# A minibinder against a bacterial DUF2283 domain-containing protein

Target sequence: MKVKYDREVDILYIRLTDNQIEESDEDRPGVVIDYDANGMMVGIEIMDASRRMDRPASIELEVA

Starting binder sequence: SESARANLSDSNSLSKLRDFLNEKLRSDPSDVLPVNLKLYDENGKELMSIDIELSKAARKKRGKGGSKLSAAERRAARLAAKRAQ

Folding the sequences together gives this model.
């Protein structure tokens, strides 16, 4: 799992796997979920990241 | 509910977070897995909270109608939009 911030486009990429992206879906405005051919999430793209947050340091996932 | 947290600068903790999510996706028989994603700053202040619905139905709930642009193509389009204004 890797995290990259692209300053030129202001997108925070959170890459869960290195599987090839098969399909992407904008789950909500400015948040794109990337999936592989098996329907497994491979990444999350957060657009306008500097407007939404300042210097993210950690991430938490909660599954109900 | 269960949760896992990772430091964005610590690749080992990120790998553990990935393993946590993949195990939940594998073990839960539901067609949709609700996941809450939170981002925090260095001081533990919550920066963002996003509710995500991960599809498991046939591995591709969205069907085939979605966009198949590559990451590079999406980046190029985004960059062009920023240069336009």
């Amino acid at each position: 799992m890797k995290v990259k911030y692209d300053r030129e486009v202001d997108i925070l990429y959170i890459r869960l796997t290195d599987n090839q992206i098969e399909e992407s879906d904008e789950d909500r405005p400015g948040v794109v979920i990337d999936y592989d051919a098996n329907g497994m999430m491979v990444g999350i793209e957060i657009m306008d990241a500097s407007r939404r947050m300042d210097r993210p340091a950690s991430i938490e996932l909660e599954v109900a | 509910s269960e949760s896992a947290r990772a430091n964005l600068s610590d690749s080992n903790s990120l790998s553990k977070l990935r393993d946590f999510l993949n195990e939940k996706l594998r073990s839960d028989p539901s067609d949709v897995l609700p996941v809450n994603l939170k981002l925090y700053d260095e001081n533990g202040k919550e920066l963002m909270s996003i509710d995500i619905e991960l599809s498991k139905a046939a591995r591709k709930k969205r069907g085939k109608g979605g966009s198949k642009l590559s990451a590079a193509e999406r980046r190029a389009a985004r960059l062009a939009a920023k240069r336009a204004q």

The site centers on the target strand from Ala57 to Val63, which pairs with the binder's first and second strands. The binder's first helix and third strand cover neighboring nonpolar residues, while its third helix meets the target's acidic Asp6, Glu8, Asp34 and Glu45.

All structures are predicted, and the effect of each change is inferred from a computed assessment of the interface, not measured. Changed residues always belong to the binder, and their contact partners to the target.

## Step 1

The first variant has methionine in place of Ser1, serine in place of Leu14 and alanine in place of Arg59. Ser1 hydrogen-bonds to target Glu62, Leu14 rests on Met1, and Arg59 grazes Ala37 through Gly39.

Computed binding holds level, and the starting design remains the running best. The Glu62 bond disappears, while Ser14 bonds to the backbone of target Met1, perhaps in compensation.

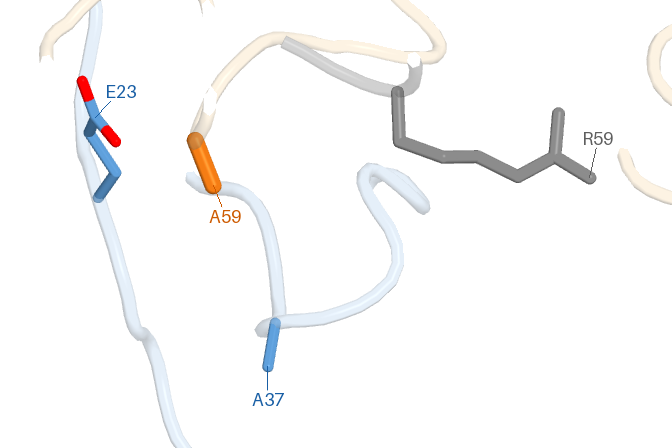
Alanine (orange) in place of Arg59 (gray, old binder overlaid on the new pose), with target Glu23 and Ala37 (blue). These views use one predicted model apiece and draw its polar contacts as dashes; the description keeps to bonds found in a majority of the models.

## Step 2

This step puts glycine in place of Ser1, alanine in place of Leu8 and histidine in place of Phe20. Ser1 meets target Glu62, loop residue Leu8 nestles against Val3 and Pro56 through Ile59, and Phe20 covers Val63.

The calculation disfavors the variant. Ala8 keeps its backbone bond but no longer reaches Pro56, Ser58 or Ile59, and His20 leaves Val63. Lost nonpolar contact is a likely cause.

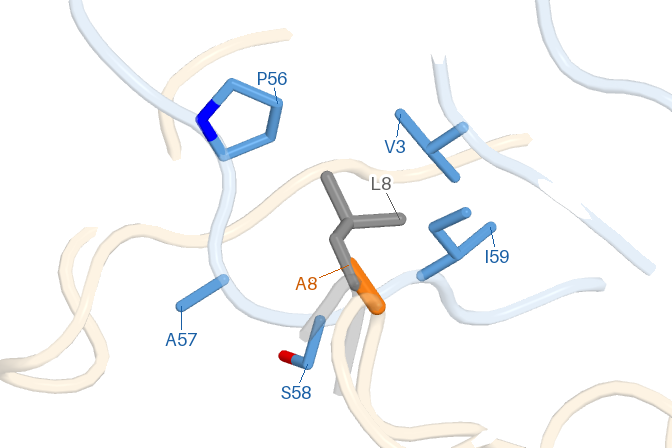
Alanine in place of Leu8, with target Val3 and Pro56 through Ile59.

## Step 3

Next come asparagine in place of Arg5, tyrosine in place of Phe20 and leucine in place of Gly66. The originals touch target Glu60, Val63 and, faintly, Glu23, respectively.

The score is essentially unchanged, and nothing is kept. Asn5 and Tyr20 retain their partners, which may explain the tolerance; Leu66 reaches Asp25 without evident benefit.

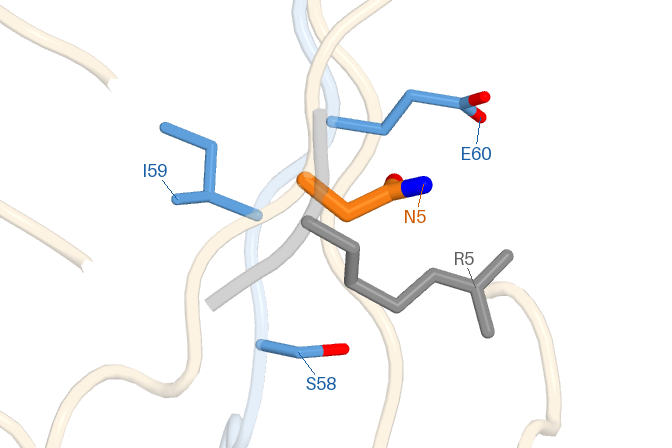
Asparagine in place of Arg5, with target Ser58, Ile59 and Glu60.

## Step 4

The changes are valine in place of Arg18, which lies against target Leu16 and Thr17, and tyrosine in place of Leu47, which covers Met53 and Pro56.

Computed binding goes down. Val18 loses Thr17. Tyr47 adds Arg52, but binder Leu39 and Met48 lose target Met53, suggesting that the ring disturbs neighboring packing.

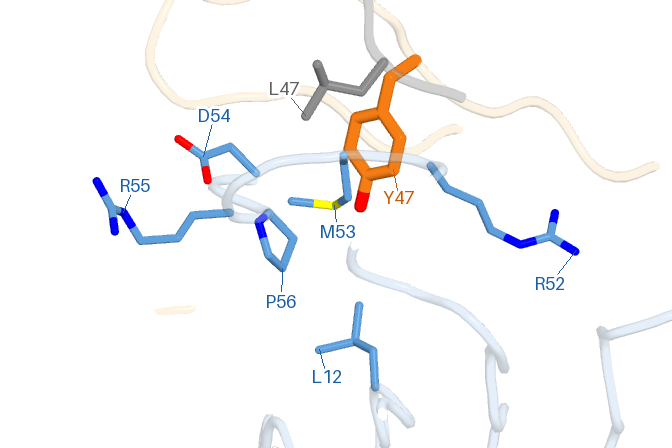
Tyrosine in place of Leu47, with target Arg52, Met53 and Pro56.

## Step 5

This variant carries histidine in place of Leu14, proline in place of Asp51 and serine in place of Lys60. Leu14 contacts target Met1, Asp51 skims Asp27 and Arg28, and Lys60 has no lasting partner.

The calculation shows no preference, so the running best stands. His14 bonds to the Met1 backbone and Pro51's backbone bonds to Arg28, gains possibly offset by losses elsewhere.

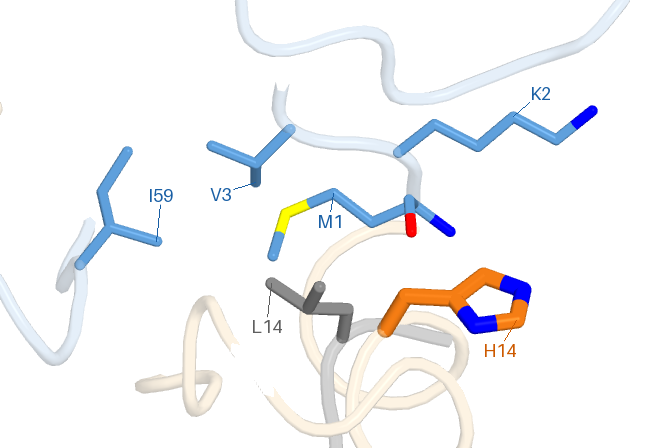
Histidine in place of Leu14, with target Met1, Val3 and Ile59.

## Step 6

The binder receives tryptophan in place of Ser49, aspartate in place of Ile50 and serine in place of Arg59. Third-strand Ile50 presses on target Arg28 and Val31; the others make only glancing contact.

The variant is far inferior by the score. No reliable pose emerges, so its contacts are unknown. A charge at the Ile50 packing position is one plausible cause, and tryptophan's bulk another.

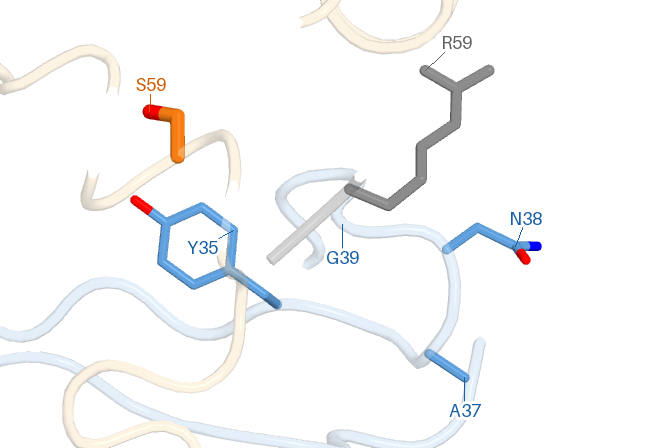
Serine in place of Arg59, overlaid on the earlier pose, with target Tyr35 and Ala37 through Gly39.

## Step 7

Here the changes are tyrosine in place of Ser3, histidine in place of Leu37 and phenylalanine in place of Arg78. Ser3 touches target Glu60 and Glu62, second-strand Leu37 sits among Ile44, Ile59 and Leu61, and Arg78 meets Ile11.

Computed binding goes down sharply, and the binder cannot be placed with confidence. Polar histidine probably suits that hydrophobic cluster poorly, though its effect is not isolated.

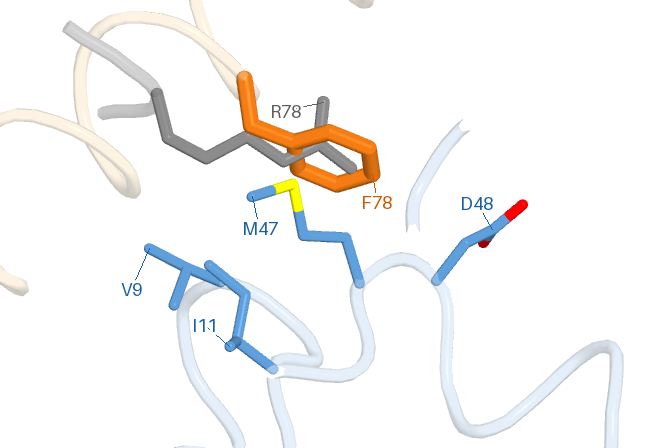
Phenylalanine in place of Arg78, with target Val9, Ile11 and Met47.

## Step 8

This step tries valine in place of Ile52 and histidine in place of Arg74. Ile52 contacts target Asp27 and Ile33; Arg74 hydrogen-bonds to Ser24 and forms salt bridges with Asp34 and Glu45.

The result is about even, and neither change is kept. Val52 touches Ile33 and Met41, while His74 retains only the Ser24 bond. The contacts do not explain why losing the bridges is tolerated.

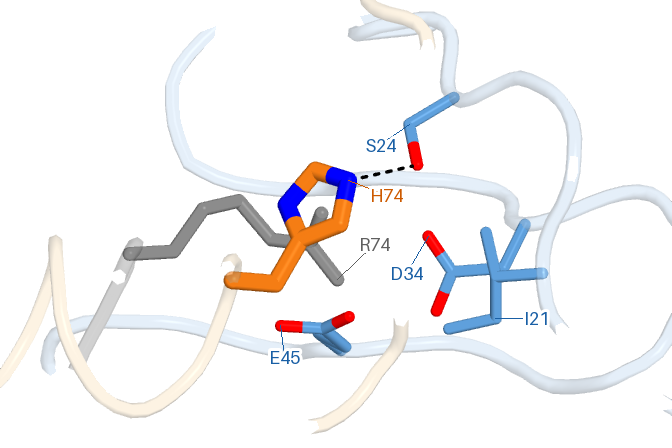
Histidine in place of Arg74, with target Ser24, Asp34 and Glu45.

## Step 9

The variant has phenylalanine in place of Leu17, arginine in place of Lys61 and arginine in place of Lys82. First-helix Leu17 lies on target Ile59 and Leu61, Lys61 lacks a stable partner, and Lys82 touches Val9.

The calculation favors it, and it becomes the running best. Phe17 extends its contacts to Leu16 and Glu60, Arg61 meets Glu23, and Arg82 touches Met47 and pairs with Asp48. Fuller packing by the ring and arginine's longer reach may both contribute.

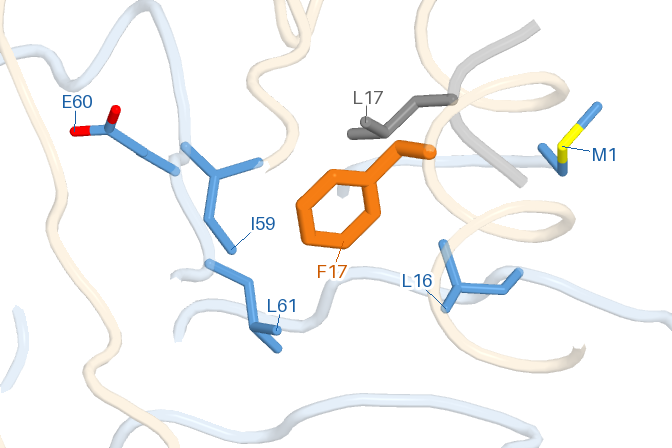
Phenylalanine in place of Leu17, with target Leu16 and Ile59 through Leu61.

## Step 10

Next are arginine in place of Ser15, arginine in place of Lys38 and proline in place of Asp51. Ser15 brushes target Met1, while the backbones of Lys38 and Asp51 bond to Glu60 and Arg28, respectively.

Computed binding goes up greatly, and all three changes carry forward. The backbone bonds persist, binder Arg15 settles on Met1, and Arg38 forms salt bridges with Glu60 and Glu62. Proline brought no net gain in step 5, which hints that the arginines matter more, plausibly through this charge pairing.

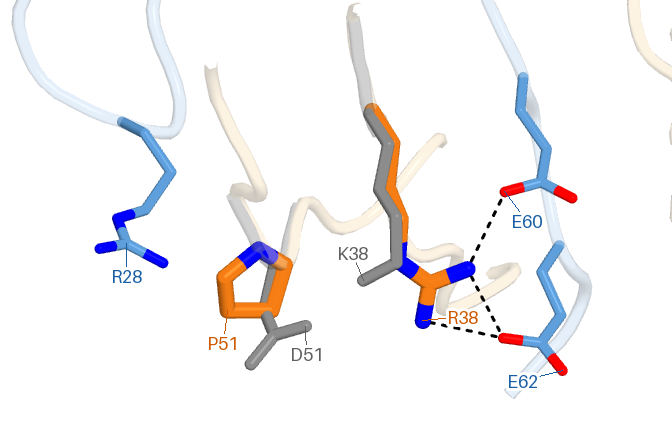
Arginine in place of Lys38 and proline in place of Asp51, with target Arg28, Glu60 and Glu62.

## Step 11

This step puts asparagine in place of Glu2, valine in place of Leu8 and leucine in place of Arg59. Glu2 pairs by backbone with target Val63, Leu8 now also reaches Ile14, and Arg59 grazes Glu23 and Tyr35.

The variant is strongly disfavored by the calculation. Asn2 preserves the pairing and Leu59 meets Glu22 and Gly39, but Val8 loses Ile14, Pro56 and Ile59. As in step 2, a shorter side chain seems to underfill this pocket.

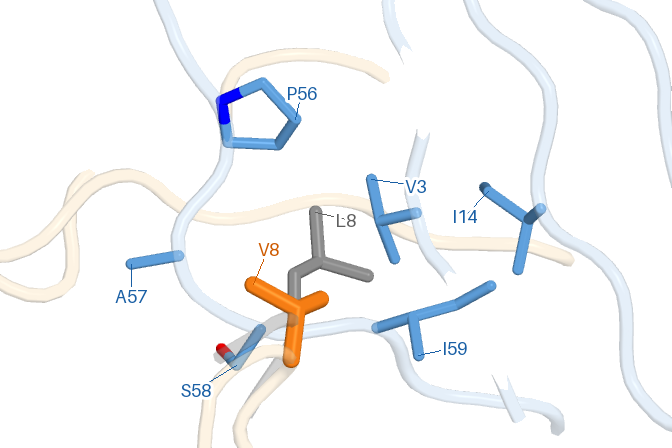
Valine in place of Leu8, with target Val3, Ile14 and Pro56 through Ile59.

## Step 12

The changes are arginine in place of Leu25, asparagine in place of Ala57 and tyrosine in place of Arg78. Leu25 covers target Met40, binder Ala57 has no regular partner, and Arg78 bridges to Glu45 while touching Met47.

By the score, this design is far inferior. Arg25 keeps Met40 and bonds to the Gly39 backbone; Tyr78 keeps Met47 but loses the bridge. That loss, or a charge beside nonpolar Met40, could be responsible.

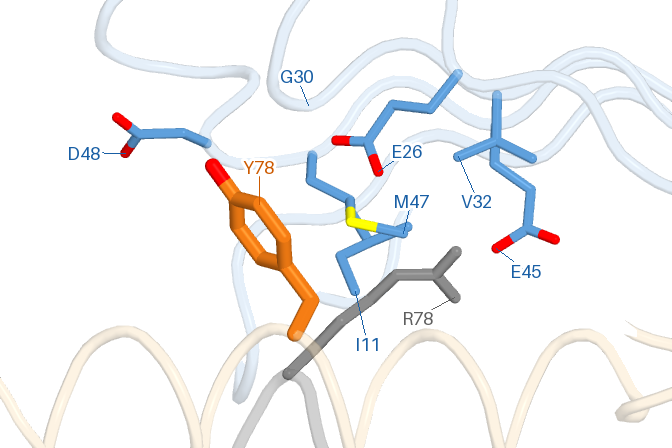
Tyrosine in place of Arg78, with target Ile11, Glu45 and Met47.

## Step 13

The binder takes proline in place of Leu25, glutamine in place of Pro34 and isoleucine in place of Lys56. The originals rest on target Met40, Ala64 and Gly39, respectively.

Computed binding goes down steeply. Packing fades at each position, although Gln34 keeps the backbone bond to Ala64. Proline, lacking an amide hydrogen, may also distort the first helix.

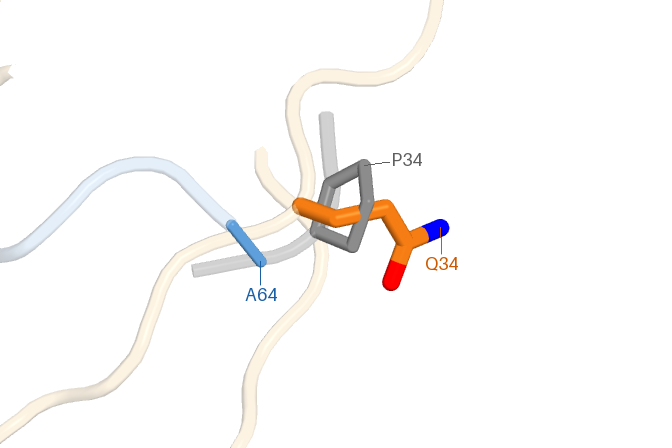
Glutamine in place of Pro34, with target Ala64.

## Step 14

This variant has phenylalanine in place of Ala4 and valine in place of Glu53. These strand residues bond through their backbones to target Leu61 and Asp27, respectively, with Glu53 near Asp27's like charge.

The calculation disfavors the pair. The backbone bonds survive and the charge repulsion is gone, so the contacts leave the decline unexplained.

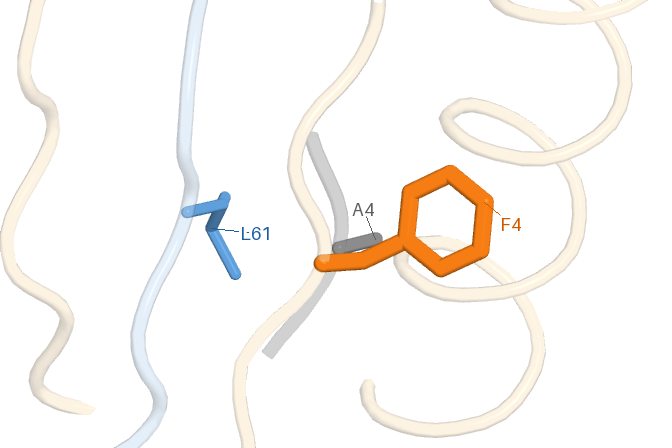
Phenylalanine in place of Ala4, with target Leu61.

## Step 15

Next come isoleucine in place of Gly66 and arginine in place of Ala71. Loop residue Gly66 skims target Glu23, and third-helix Ala71 makes no lasting contact.

Computed binding goes up, giving a new running best. Ile66 lies on Asp25, and binder Gly65 gains backbone pairing with Glu26. Arg71 lies against Tyr13 and Ile21 and bridges to Glu45, despite nearby target Arg15. Since Leu66 reached Asp25 without net benefit in step 3, Arg71 is the likelier contributor.

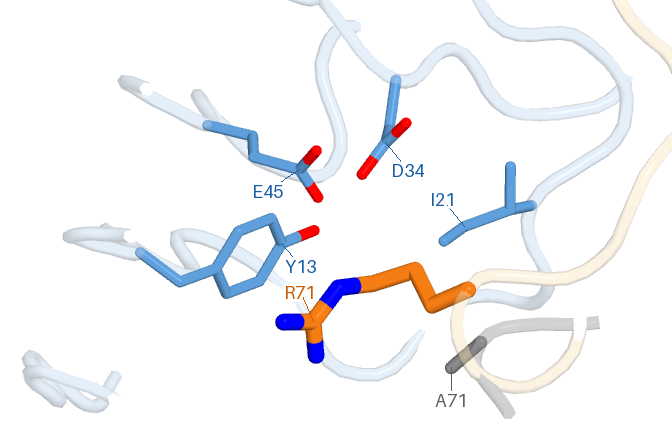
Arginine in place of Ala71, with target Tyr13, Ile21, Asp34 and Glu45.

## Step 16

This step tries alanine in place of Leu21, phenylalanine in place of Tyr40 and threonine in place of Glu53. Leu21 touches target Met41 and Leu61, Tyr40 hydrogen-bonds to Glu60, and Glu53 neighbors Asp27.

The score hardly moves, and the running best stays. Ala21 keeps only Met41, Phe40 loses the Glu60 bond but retains packing and backbone pairing, and Thr53 removes the repulsion. Small losses and gains may cancel.

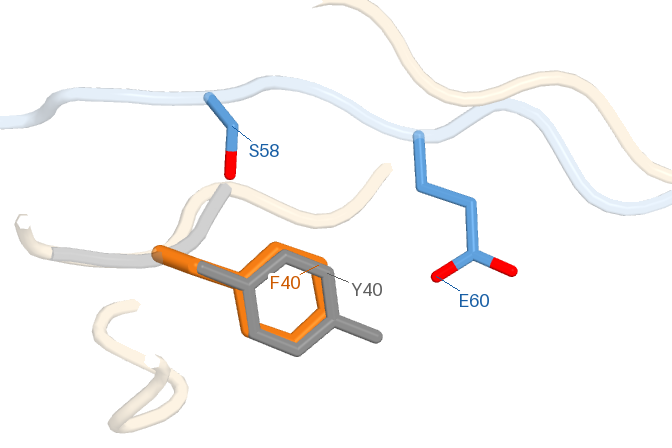
Phenylalanine in place of Tyr40, with target Ser58 and Glu60.

## What the target wants from a binder

The overall best design combines the changes of steps 9, 10 and 15. It is far superior to the start by the score, and its interface is confidently predicted.

Final binder sequence: SESARANLSDSNSLRKFRDFLNEKLRSDPSDVLPVNLRLYDENGKELMSIPIELSKAARKRRGKGISKLSRAERRAARLAARRAQ

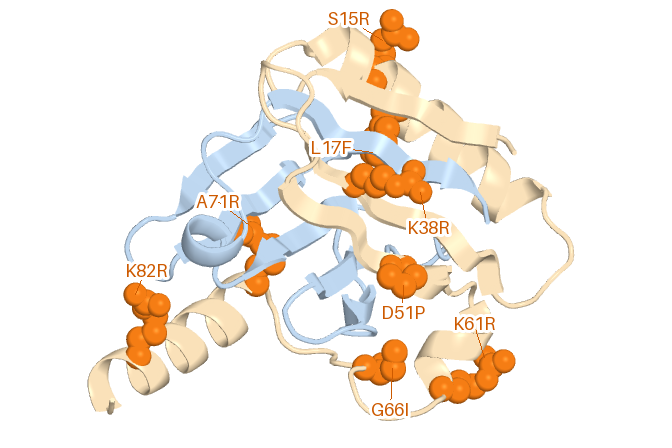
The final complex, with the target pale blue, the binder pale orange and side chains that differ from the start as orange spheres.

The predictions favor backbone pairing along target Ala57 to Val63, supported by nonpolar side chains: leucine at binder positions 8, 25, 37 and 47, phenylalanine at 17 and isoleucine at 50. Around this core they favor arginine within reach of target acids, at 38 for Glu60 and Glu62 and at 71 and 78 for Glu45. Binder positions 5, 14, 21, 40, 52 and 74 tolerate the replacements tried.

The calculation disfavors variants that shorten Leu8, put polar residues at 37 or 50, place arginine or proline at 25, or introduce aromatic rings at 4, 47 or 78. Because the changes come in groups, each single-position preference remains an inference.